The target is the SMC-Scp complex subunit ScpB from Terriglobia, possibly just one domain of it: MKLSLPALETLAVIAYKQPITAPEIMEIRGVQGAGVLKTLVERRLIATAGRKAVIGKPILYKTTREFLVQFGLRDLAELPTLKEFQELARFDTEPAAVEPEPAPAPVATEDPAETPAPAVQDPPVEFET

The starting design is a 66-residue minibinder: RRYRAALRRMSEDMGVDFSDIDEEEDEEAIEFLIRFYRRAQRLPPRRRRAAYVLLGEEYLRWRQAR

Modelled complex:
Amino acid sequence: MKLSLPALETLAVIAYKQPITAPEIMEIRGVQGAGVLKTLVERRLIATAGRKAVIGKPILYKTTREFLVQFGLRDLAELPTLKEFQELARFDTEPAAVEPEPAPAPVATEDPAETPAPAVQDPPVEFET
Amino acid sequence: RRYRAALRRMSEDMGVDFSDIDEEEDEEAIEFLIRFYRRAQRLPPRRRRAAYVLLGEEYLRWRQAR
């Protein structure tokens, strides 16, 4: 079962900001997304979570247990943060302890290391630490 | 065409359909996806699925920043 990128965007917004309404999702995504919400509900990845106490009483959405199962999570607290994921990539490409003298401005790297080895690779010993 | 095989592999591994991008030949988006995919592949297999949720958030932030 595959999600489109717009559906995955919407699912992520809900996962990290739930409970949240469709207008709020639309503000965050900058695009219309009613069909995407319908798809996510049909696949049982999200469900309604009541209504927000504001004018219009829009429906609130949340993720479901099926969402947790599909993404291998025991609960929502296991969702990785963007910061954690970006920090892992920095440690891989720019060892954090290297004192980034060569780049006073941080380099956003494309990881050059697709492949020292196409085979299974353990991280090399981090010599400096 | 140049990226078709990479997109197909990423699509199957991540469970995400990238056909909207492939049809538009948006090279910057494809390169972003490849960078994300490579970064995710550095995680242990059990953590990769959870990281794929972040693709949605990272892609959103990336496309709004460009």
């Amino acid at each position: 079962m595959k999600l489109s990128l717009p559906a995955l965007e919407t699912l992520a917004v809900i996962a990290y900001k739930q409970p949240i309404t469709a207008p709020e999702i639309m503000e965050i995504r900058g695009v219309q997304g009613a069909g995407v919400l319908k798809t996510l509900v049909e696949r049982r990845l999200i469900a309604t979570a009541g209504r927000k106490a504001v004018i219009g009483k829009p429906i609130l959405y949340k993720t479901t247990r099926e969402f947790l199962v599909q993404f291998g999570l025991r609960d929502l607290a296991e969702l990785p943060t963007l910061k954690e994921f970006q920090e892992l990539a920095r440690f891989d490409t720019e060892p954090a302890a290297v004192e980034p003298e060569p780049a006073p401005a941080p380099v956003a790297t494309e990881d050059p290391a697709e492949t020292p080895a196409p085979a299974v690779q353990d991280p090399p010993v981090e010599f400096e630490t | 065409r140049r990226y078709r095989a990479a997109l197909r592999r990423m699509s199957e591994d991540m469970g995400v359909d990238f056909s909207d991008i492939d049809e538009e030949e948006d090279e910057e988006a494809i390169e972003f996806l490849i960078r994300f995919y490579r970064r995710a592949q550095r995680l242990p297999p059990r953590r990769r699925r959870a990281a794929y949720v972040l693709l949605g958030e990272e892609y959103l932030r990336w496309r709004q920043a460009r």

The site is a largely hydrophobic surface with polar edges. The binder's third helix lies across the target's Leu5, Ala12, Tyr16, Phe71, Leu79 and Phe85, ending near target Arg29. Its second helix also covers Phe85, while the loop after its first helix forms backbone hydrogen bonds with target Leu3. All the structures and binding outcomes here are computer predictions, not measurements. Each candidate makes changes to the binder and is compared with the working design, the best one so far.

If I had to sum up Glu12Phe + Arg35Lys + Ala51Ile + Leu55His, I'd say predicted binding is far worse. Originally, Ala51 rests on target Phe85 and Leu55 on target Leu8, while the other two positions contribute little contact. A bulkier isoleucine or a polar histidine could disturb that packing, but the candidate has no reliable placement on the target, and I can't single out a cause.

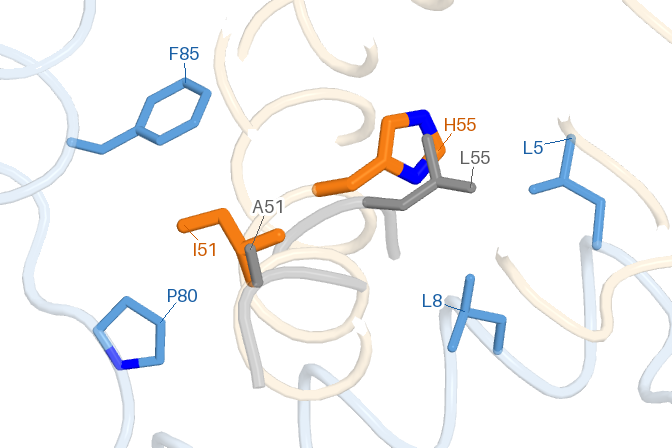
Ala51Ile and Leu55His near target Leu5, Leu8, Pro80 and Phe85, with old side chains in gray, new ones in orange and target residues in blue. The close-ups each come from a single predicted structure, whose polar contacts are dashed; a bond that most other predictions lack is treated as absent in the text.

As a result of Glu28Asp, predicted affinity holds. Neither side chain makes a lasting contact with the target from this spot on the second helix, so shortening it while keeping the charge probably matters little. We stay with the starting design.

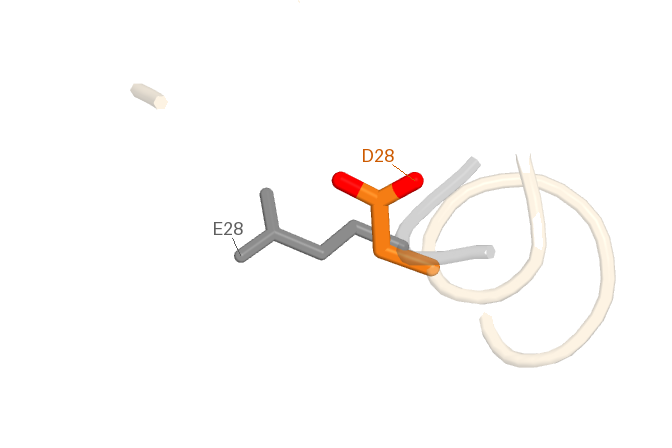
Glu28Asp, with no target residue close enough to be drawn.

Let's talk about Gln64Arg, which is predicted to help binding. At the end of the third helix, glutamine hydrogen-bonds to the backbone of target Ile28 and Arg29. Arginine instead bonds to the backbone of Glu27 and Ile28 and lies against Arg29. A target helix ends here, and its exposed carbonyls plausibly suit a long, positive hydrogen-bond donor. Although binder Leu55 and Arg63 lose some packing, this becomes the working design.

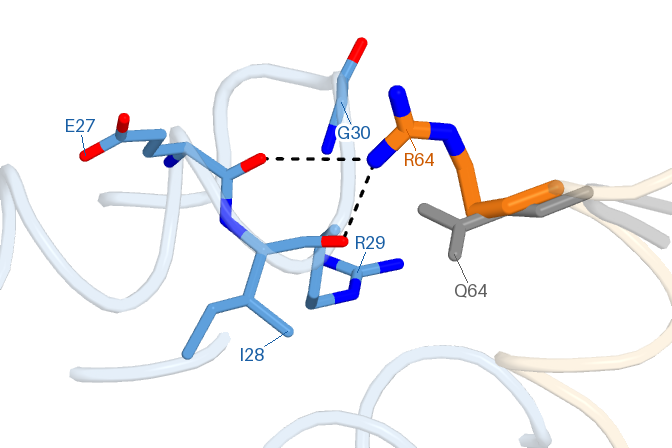
Gln64Arg beside target Glu27, Ile28, Arg29 and Gly30.

My verdict on Gly56Thr is that modelled binding is much worse. Gly56, in the third helix, only grazes target Leu8, Glu9 and Ala12, whereas threonine presses against them, and binder Arg64 loses its packing on Arg29. I suspect glycine lets the helices approach closely, and a branched side chain acts as a wedge.

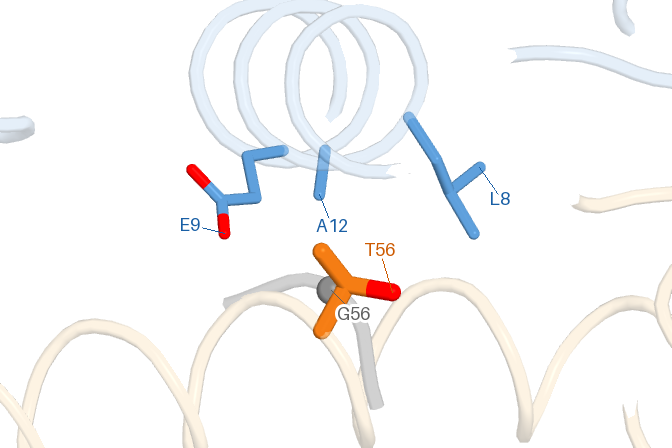
Gly56Thr facing target Leu8, Glu9 and Ala12.

With Arg64Asn, predicted affinity decreases. Asparagine keeps the hydrogen bond to the target's Ile28 backbone but gives up the one to Glu27 and the packing on Arg29. Since glutamine also does less well than arginine, reach, positive charge or both seem useful here.

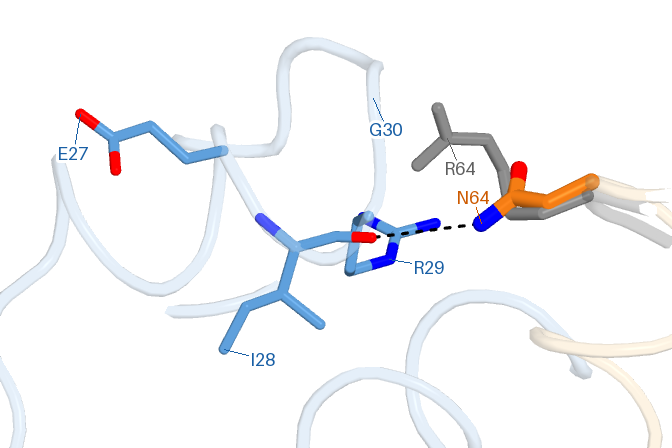
Arg64Asn beside target Glu27, Ile28, Arg29 and Gly30.

Consider Leu54Val, which hurts binding in the prediction. Leu54 sits in the middle of the interface, among target Tyr16, Pro80, Thr81, Leu82 and Phe85. Valine no longer reaches Tyr16 or Thr81. It is still hydrophobic, but probably underfills the pocket, and it is also less comfortable in a helix.

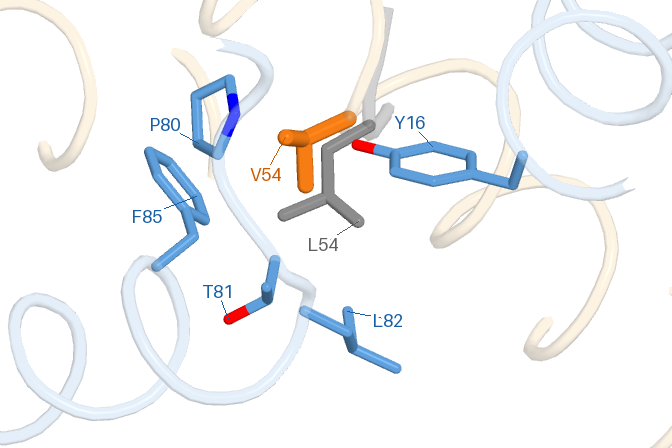
Leu54Val among target Tyr16, Pro80, Thr81, Leu82 and Phe85.

In a phrase, the prediction for Val53Met is far worse. Val53 occupies the neighbouring pocket, formed by target Ala12, Phe67, Phe71 and Leu79. Methionine keeps those partners and adds Leu11 and Tyr16, but binder Ala50 comes away from target Leu73. The longer chain may overfill the pocket and shift the helix, so touching more residues need not mean fitting better.

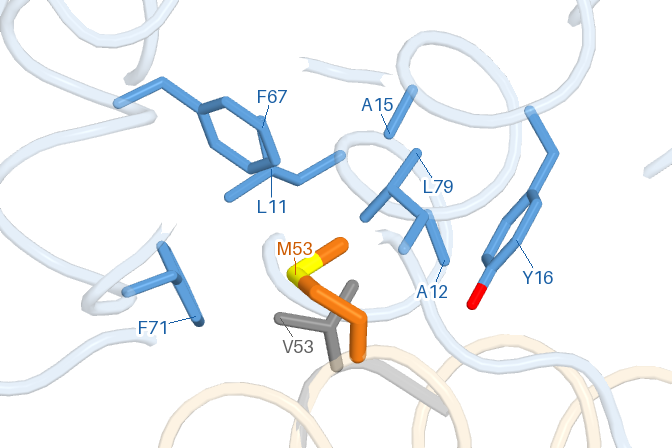
Val53Met among target Leu11, Ala12, Tyr16, Phe67, Phe71 and Leu79, with the old binder laid onto the new pose.

After Val16Leu, computed affinity stays about level. In the working design this loop valine rests on target Leu8, and leucine extends to Leu3 as well. The loop seems to have room for either hydrophobic side chain, and we keep valine.

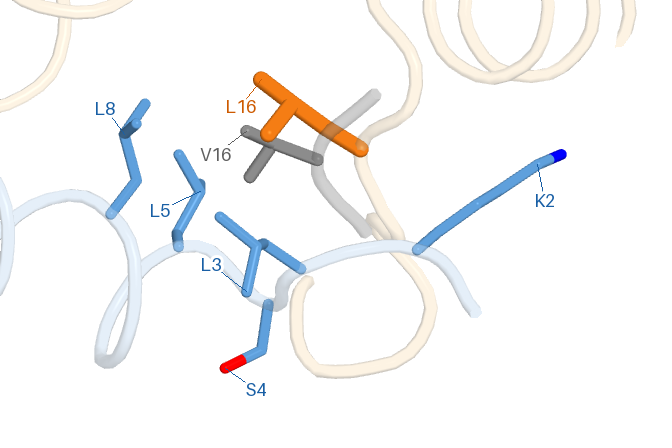
Val16Leu near target Lys2, Leu3, Ser4, Leu5 and Leu8.

Now take Arg49Ala + Ala50Val + Leu54Ile + Gly56Tyr. Together they are predicted to hurt binding badly. In the working design, Arg49 and Ala50 engage target Phe71, Leu54 fills its pocket, and Gly56 faces target Leu8, Glu9 and Ala12. The candidate has no trustworthy pose from which to read new contacts. Given the threonine result, tyrosine at 56 is a natural suspect, but the other changes could contribute too.

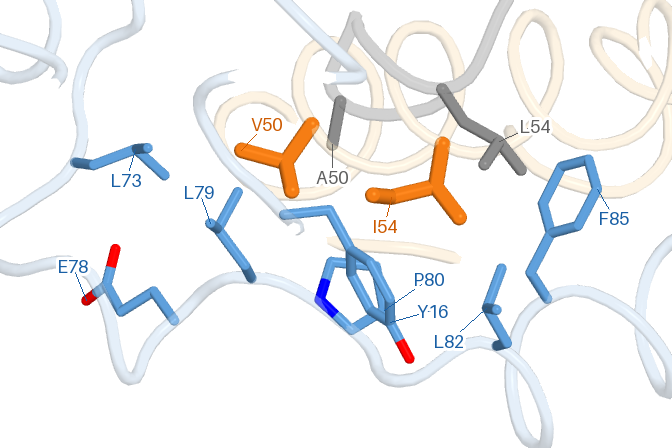
Leu54Ile and Ala50Val near target Tyr16, Leu73, Leu79, Pro80, Leu82 and Phe85.

If I had to sum up the prediction for Arg42Met in a word, it'd be neutral. Arg42, on the second helix, forms a salt bridge with target Asp92, while methionine merely brushes Ala89. That peripheral bridge appears dispensable, perhaps because water competes for exposed charges. Arg42 stays.

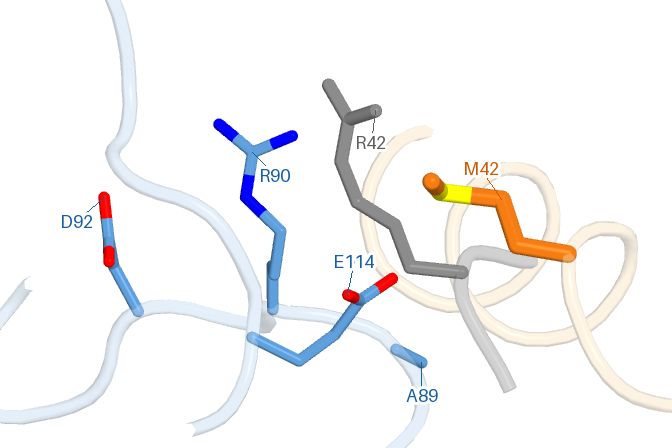
Arg42Met near target Ala89, Arg90, Asp92 and Glu114.

As a result of Gly15Asp, predicted affinity increases. The loop keeps its backbone pairing with target Leu3, and the new side chain lies against target Lys2. Opposite charges might help, but no salt bridge appears between them, so the added packing is the more cautious explanation. The Arg42 bridge to target Asp92 drops out, and Asp15 joins the working design.

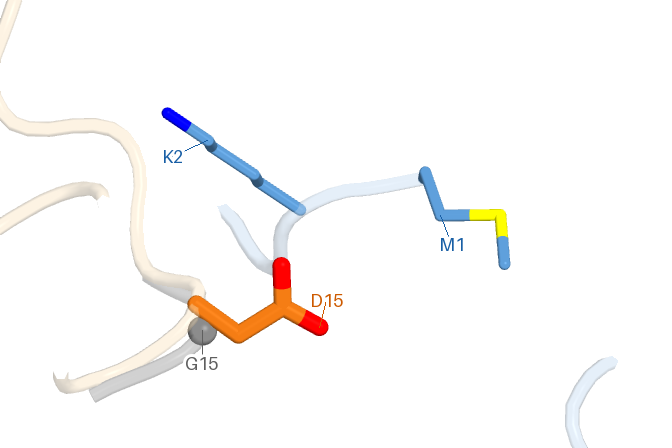
Gly15Asp beside target Met1 and Lys2.

Let's look at Arg47Leu + Ala50Val + Val53Pro + Glu58Asp. The set is expected to weaken binding greatly. Leu47 gains packing on target Leu88, but position 50 loses its backbone hydrogen bond to Phe71, Pro53 no longer reaches Ala12 or Phe67, and Asp58 only skims Leu82. The binder's loop also loses the backbone bond from Asp15 to target Leu3. Proline could distort the third helix, though its effect can't be separated from the rest.

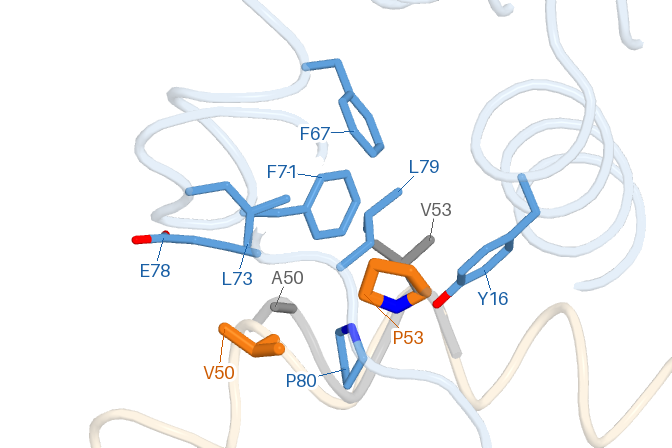
Val53Pro and Ala50Val near target Tyr16, Phe67, Phe71, Leu73, Leu79 and Pro80.

My word for Arg1His + Arg38Asp + Arg39Met + Glu57Arg is better, as far as predicted binding goes. Positions 1 and 38 have no persistent target contact before or after. Met39 covers target Phe85 and Ala89 as arginine did, and Arg57 still lies on Tyr16 but lacks glutamate's salt bridge to target Lys17. Binder Arg42 gains a hydrogen bond to the Ala89 backbone. An uncharged methionine may suit that hydrophobic patch, but the contacts don't clearly explain the gain, and no single change can take the credit. All four enter the working design.

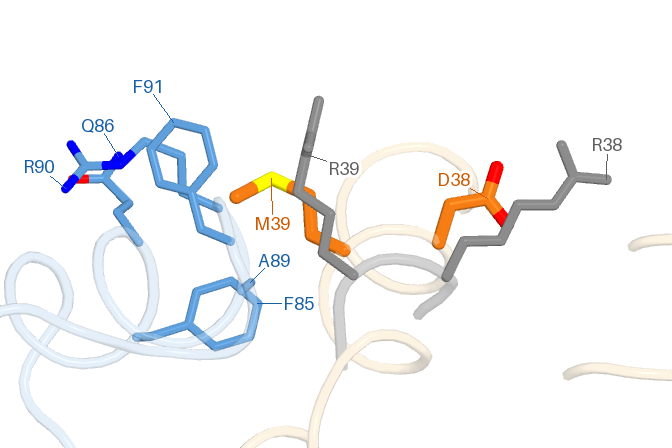
Arg39Met and Arg38Asp near target Phe85, Gln86, Ala89, Arg90 and Phe91.

With Ser11Thr + Ala40Glu + Leu43Ile + Arg57Pro, computed affinity falls sharply. Thr11 bonds to target Lys2 through its backbone, and the neighbouring Glu12 loses its salt bridge to that lysine. Glu40 and Ile43 both give up target Phe85, and Pro57 trades Tyr16 for Glu9 and Ala12. Uncovering the phenylalanine and putting proline inside a helix are both plausible costs, which this candidate can't distinguish.

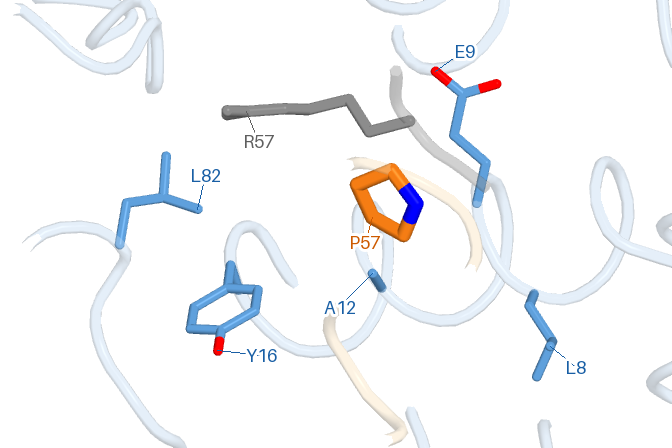
Arg57Pro near target Leu8, Glu9, Ala12, Tyr16 and Leu82.

Let's talk about Ser11Asn, which is predicted to hurt binding. Serine, on the first helix, hydrogen-bonds to target Lys2, but asparagine hardly contacts it, and the Glu12 salt bridge disappears too. The small hydroxyl probably helps hold the lysine where Glu12 can meet it.

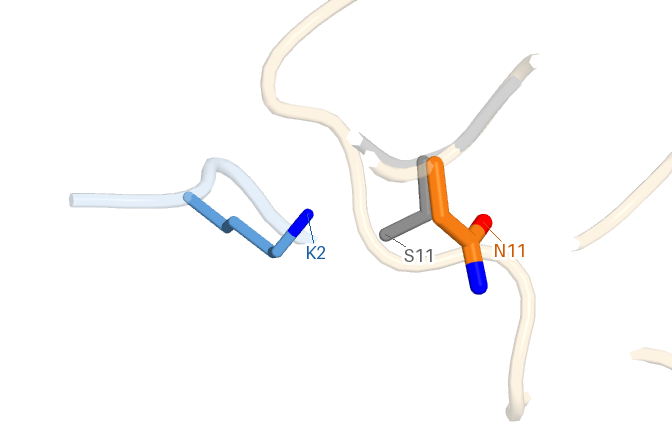
Ser11Asn beside target Lys2.

Summed up in a word, Asp15Tyr is neutral for modelled binding. Tyrosine preserves the packing on target Lys2 and the backbone pairing with Leu3, and adds packing and a hydrogen bond to the backbone of Met1. Since it does about as well without a charge, having a side chain against Lys2 may be what counts. We keep Asp15.

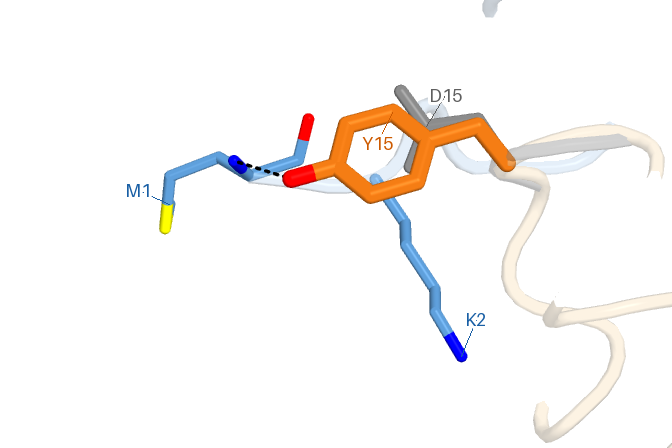
Asp15Tyr beside target Met1 and Lys2.

As a result of Ala50Phe, predicted affinity drops steeply. The backbone hydrogen bond to target Phe71 and the packing on Leu73 survive, and the ring also touches Pro80, while binder Leu54 loses target Tyr16. Those differences hardly explain so large a drop. My guess is that the ring crowds a spot where the two backbones must sit close.

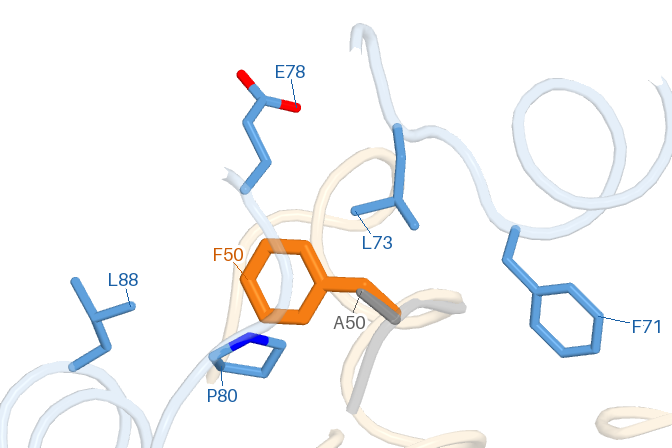
Ala50Phe near target Phe71, Leu73, Glu78, Pro80 and Leu88.

Then there is Arg63Tyr, which leaves predicted binding about the same. Arg63 forms a salt bridge with target Glu9 and hydrogen-bonds to the Arg29 backbone, but also sits near Arg29's positive charge. Tyrosine has no stable target contact, and binder Arg64 swaps its backbone bond from Glu27 to Arg29. Lost attraction and relieved repulsion may roughly cancel. Arg63 stays.

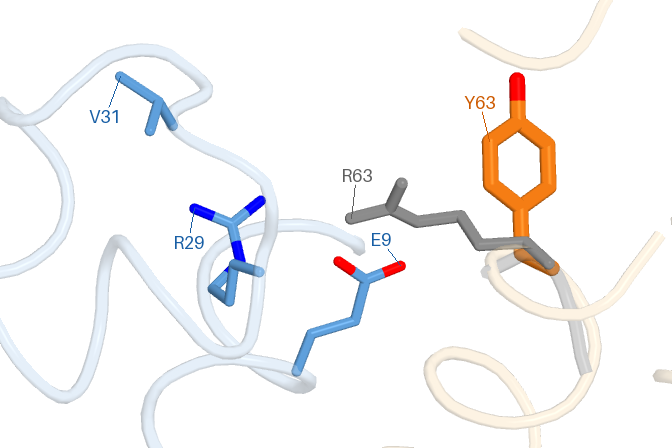
Arg63Tyr near target Glu9, Arg29 and Val31.

The best design overall carries Arg1His + Gly15Asp + Arg38Asp + Arg39Met + Glu57Arg + Gln64Arg. It has a confidently modelled interface and is predicted to bind far better than the start.

Its sequence is: HRYRAALRRMSEDMDVDFSDIDEEEDEEAIEFLIRFYDMAQRLPPRRRRAAYVLLGREYLRWRRAR

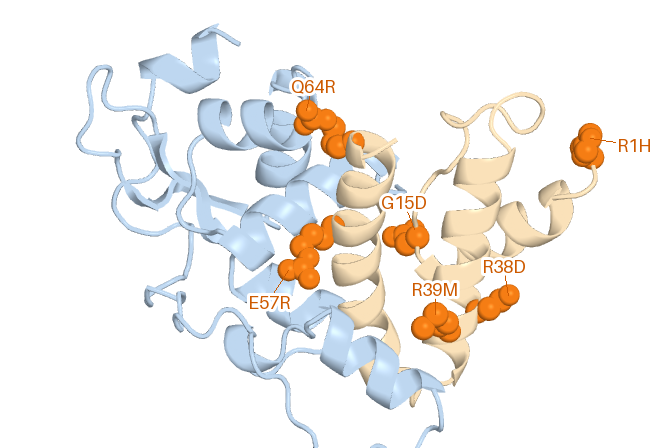
The whole final complex, with the target in pale blue, the binder in pale orange and side chains that differ from the start as orange spheres.

For this target, the predictions favor a closely fitted third helix. That means alanine at 50 beside target Phe71 and Leu73, compact valine at 53 in the Ala12 and Phe67 pocket, leucine at 54 reaching toward Pro80 through Phe85, and glycine at 56. Binder Phe36, Met39, Ala40, Leu43 and Ala51 give target Phe85 a hydrophobic cover, though none is tested alone.

At the edges, the predictions favor arginine at 64 against the target's Glu27 and Ile28 backbone. They also favor serine at 11 and a side chain such as aspartate or tyrosine at 15, both beside target Lys2, with the loop's backbone paired to Leu3. Binder positions 16, 28, 42 and 63 tolerate the alternatives tried. What the predictions argue against is extra bulk at 50, 53 or 56, shorter side chains at 54 or 64 and, less certainly, proline within the third helix.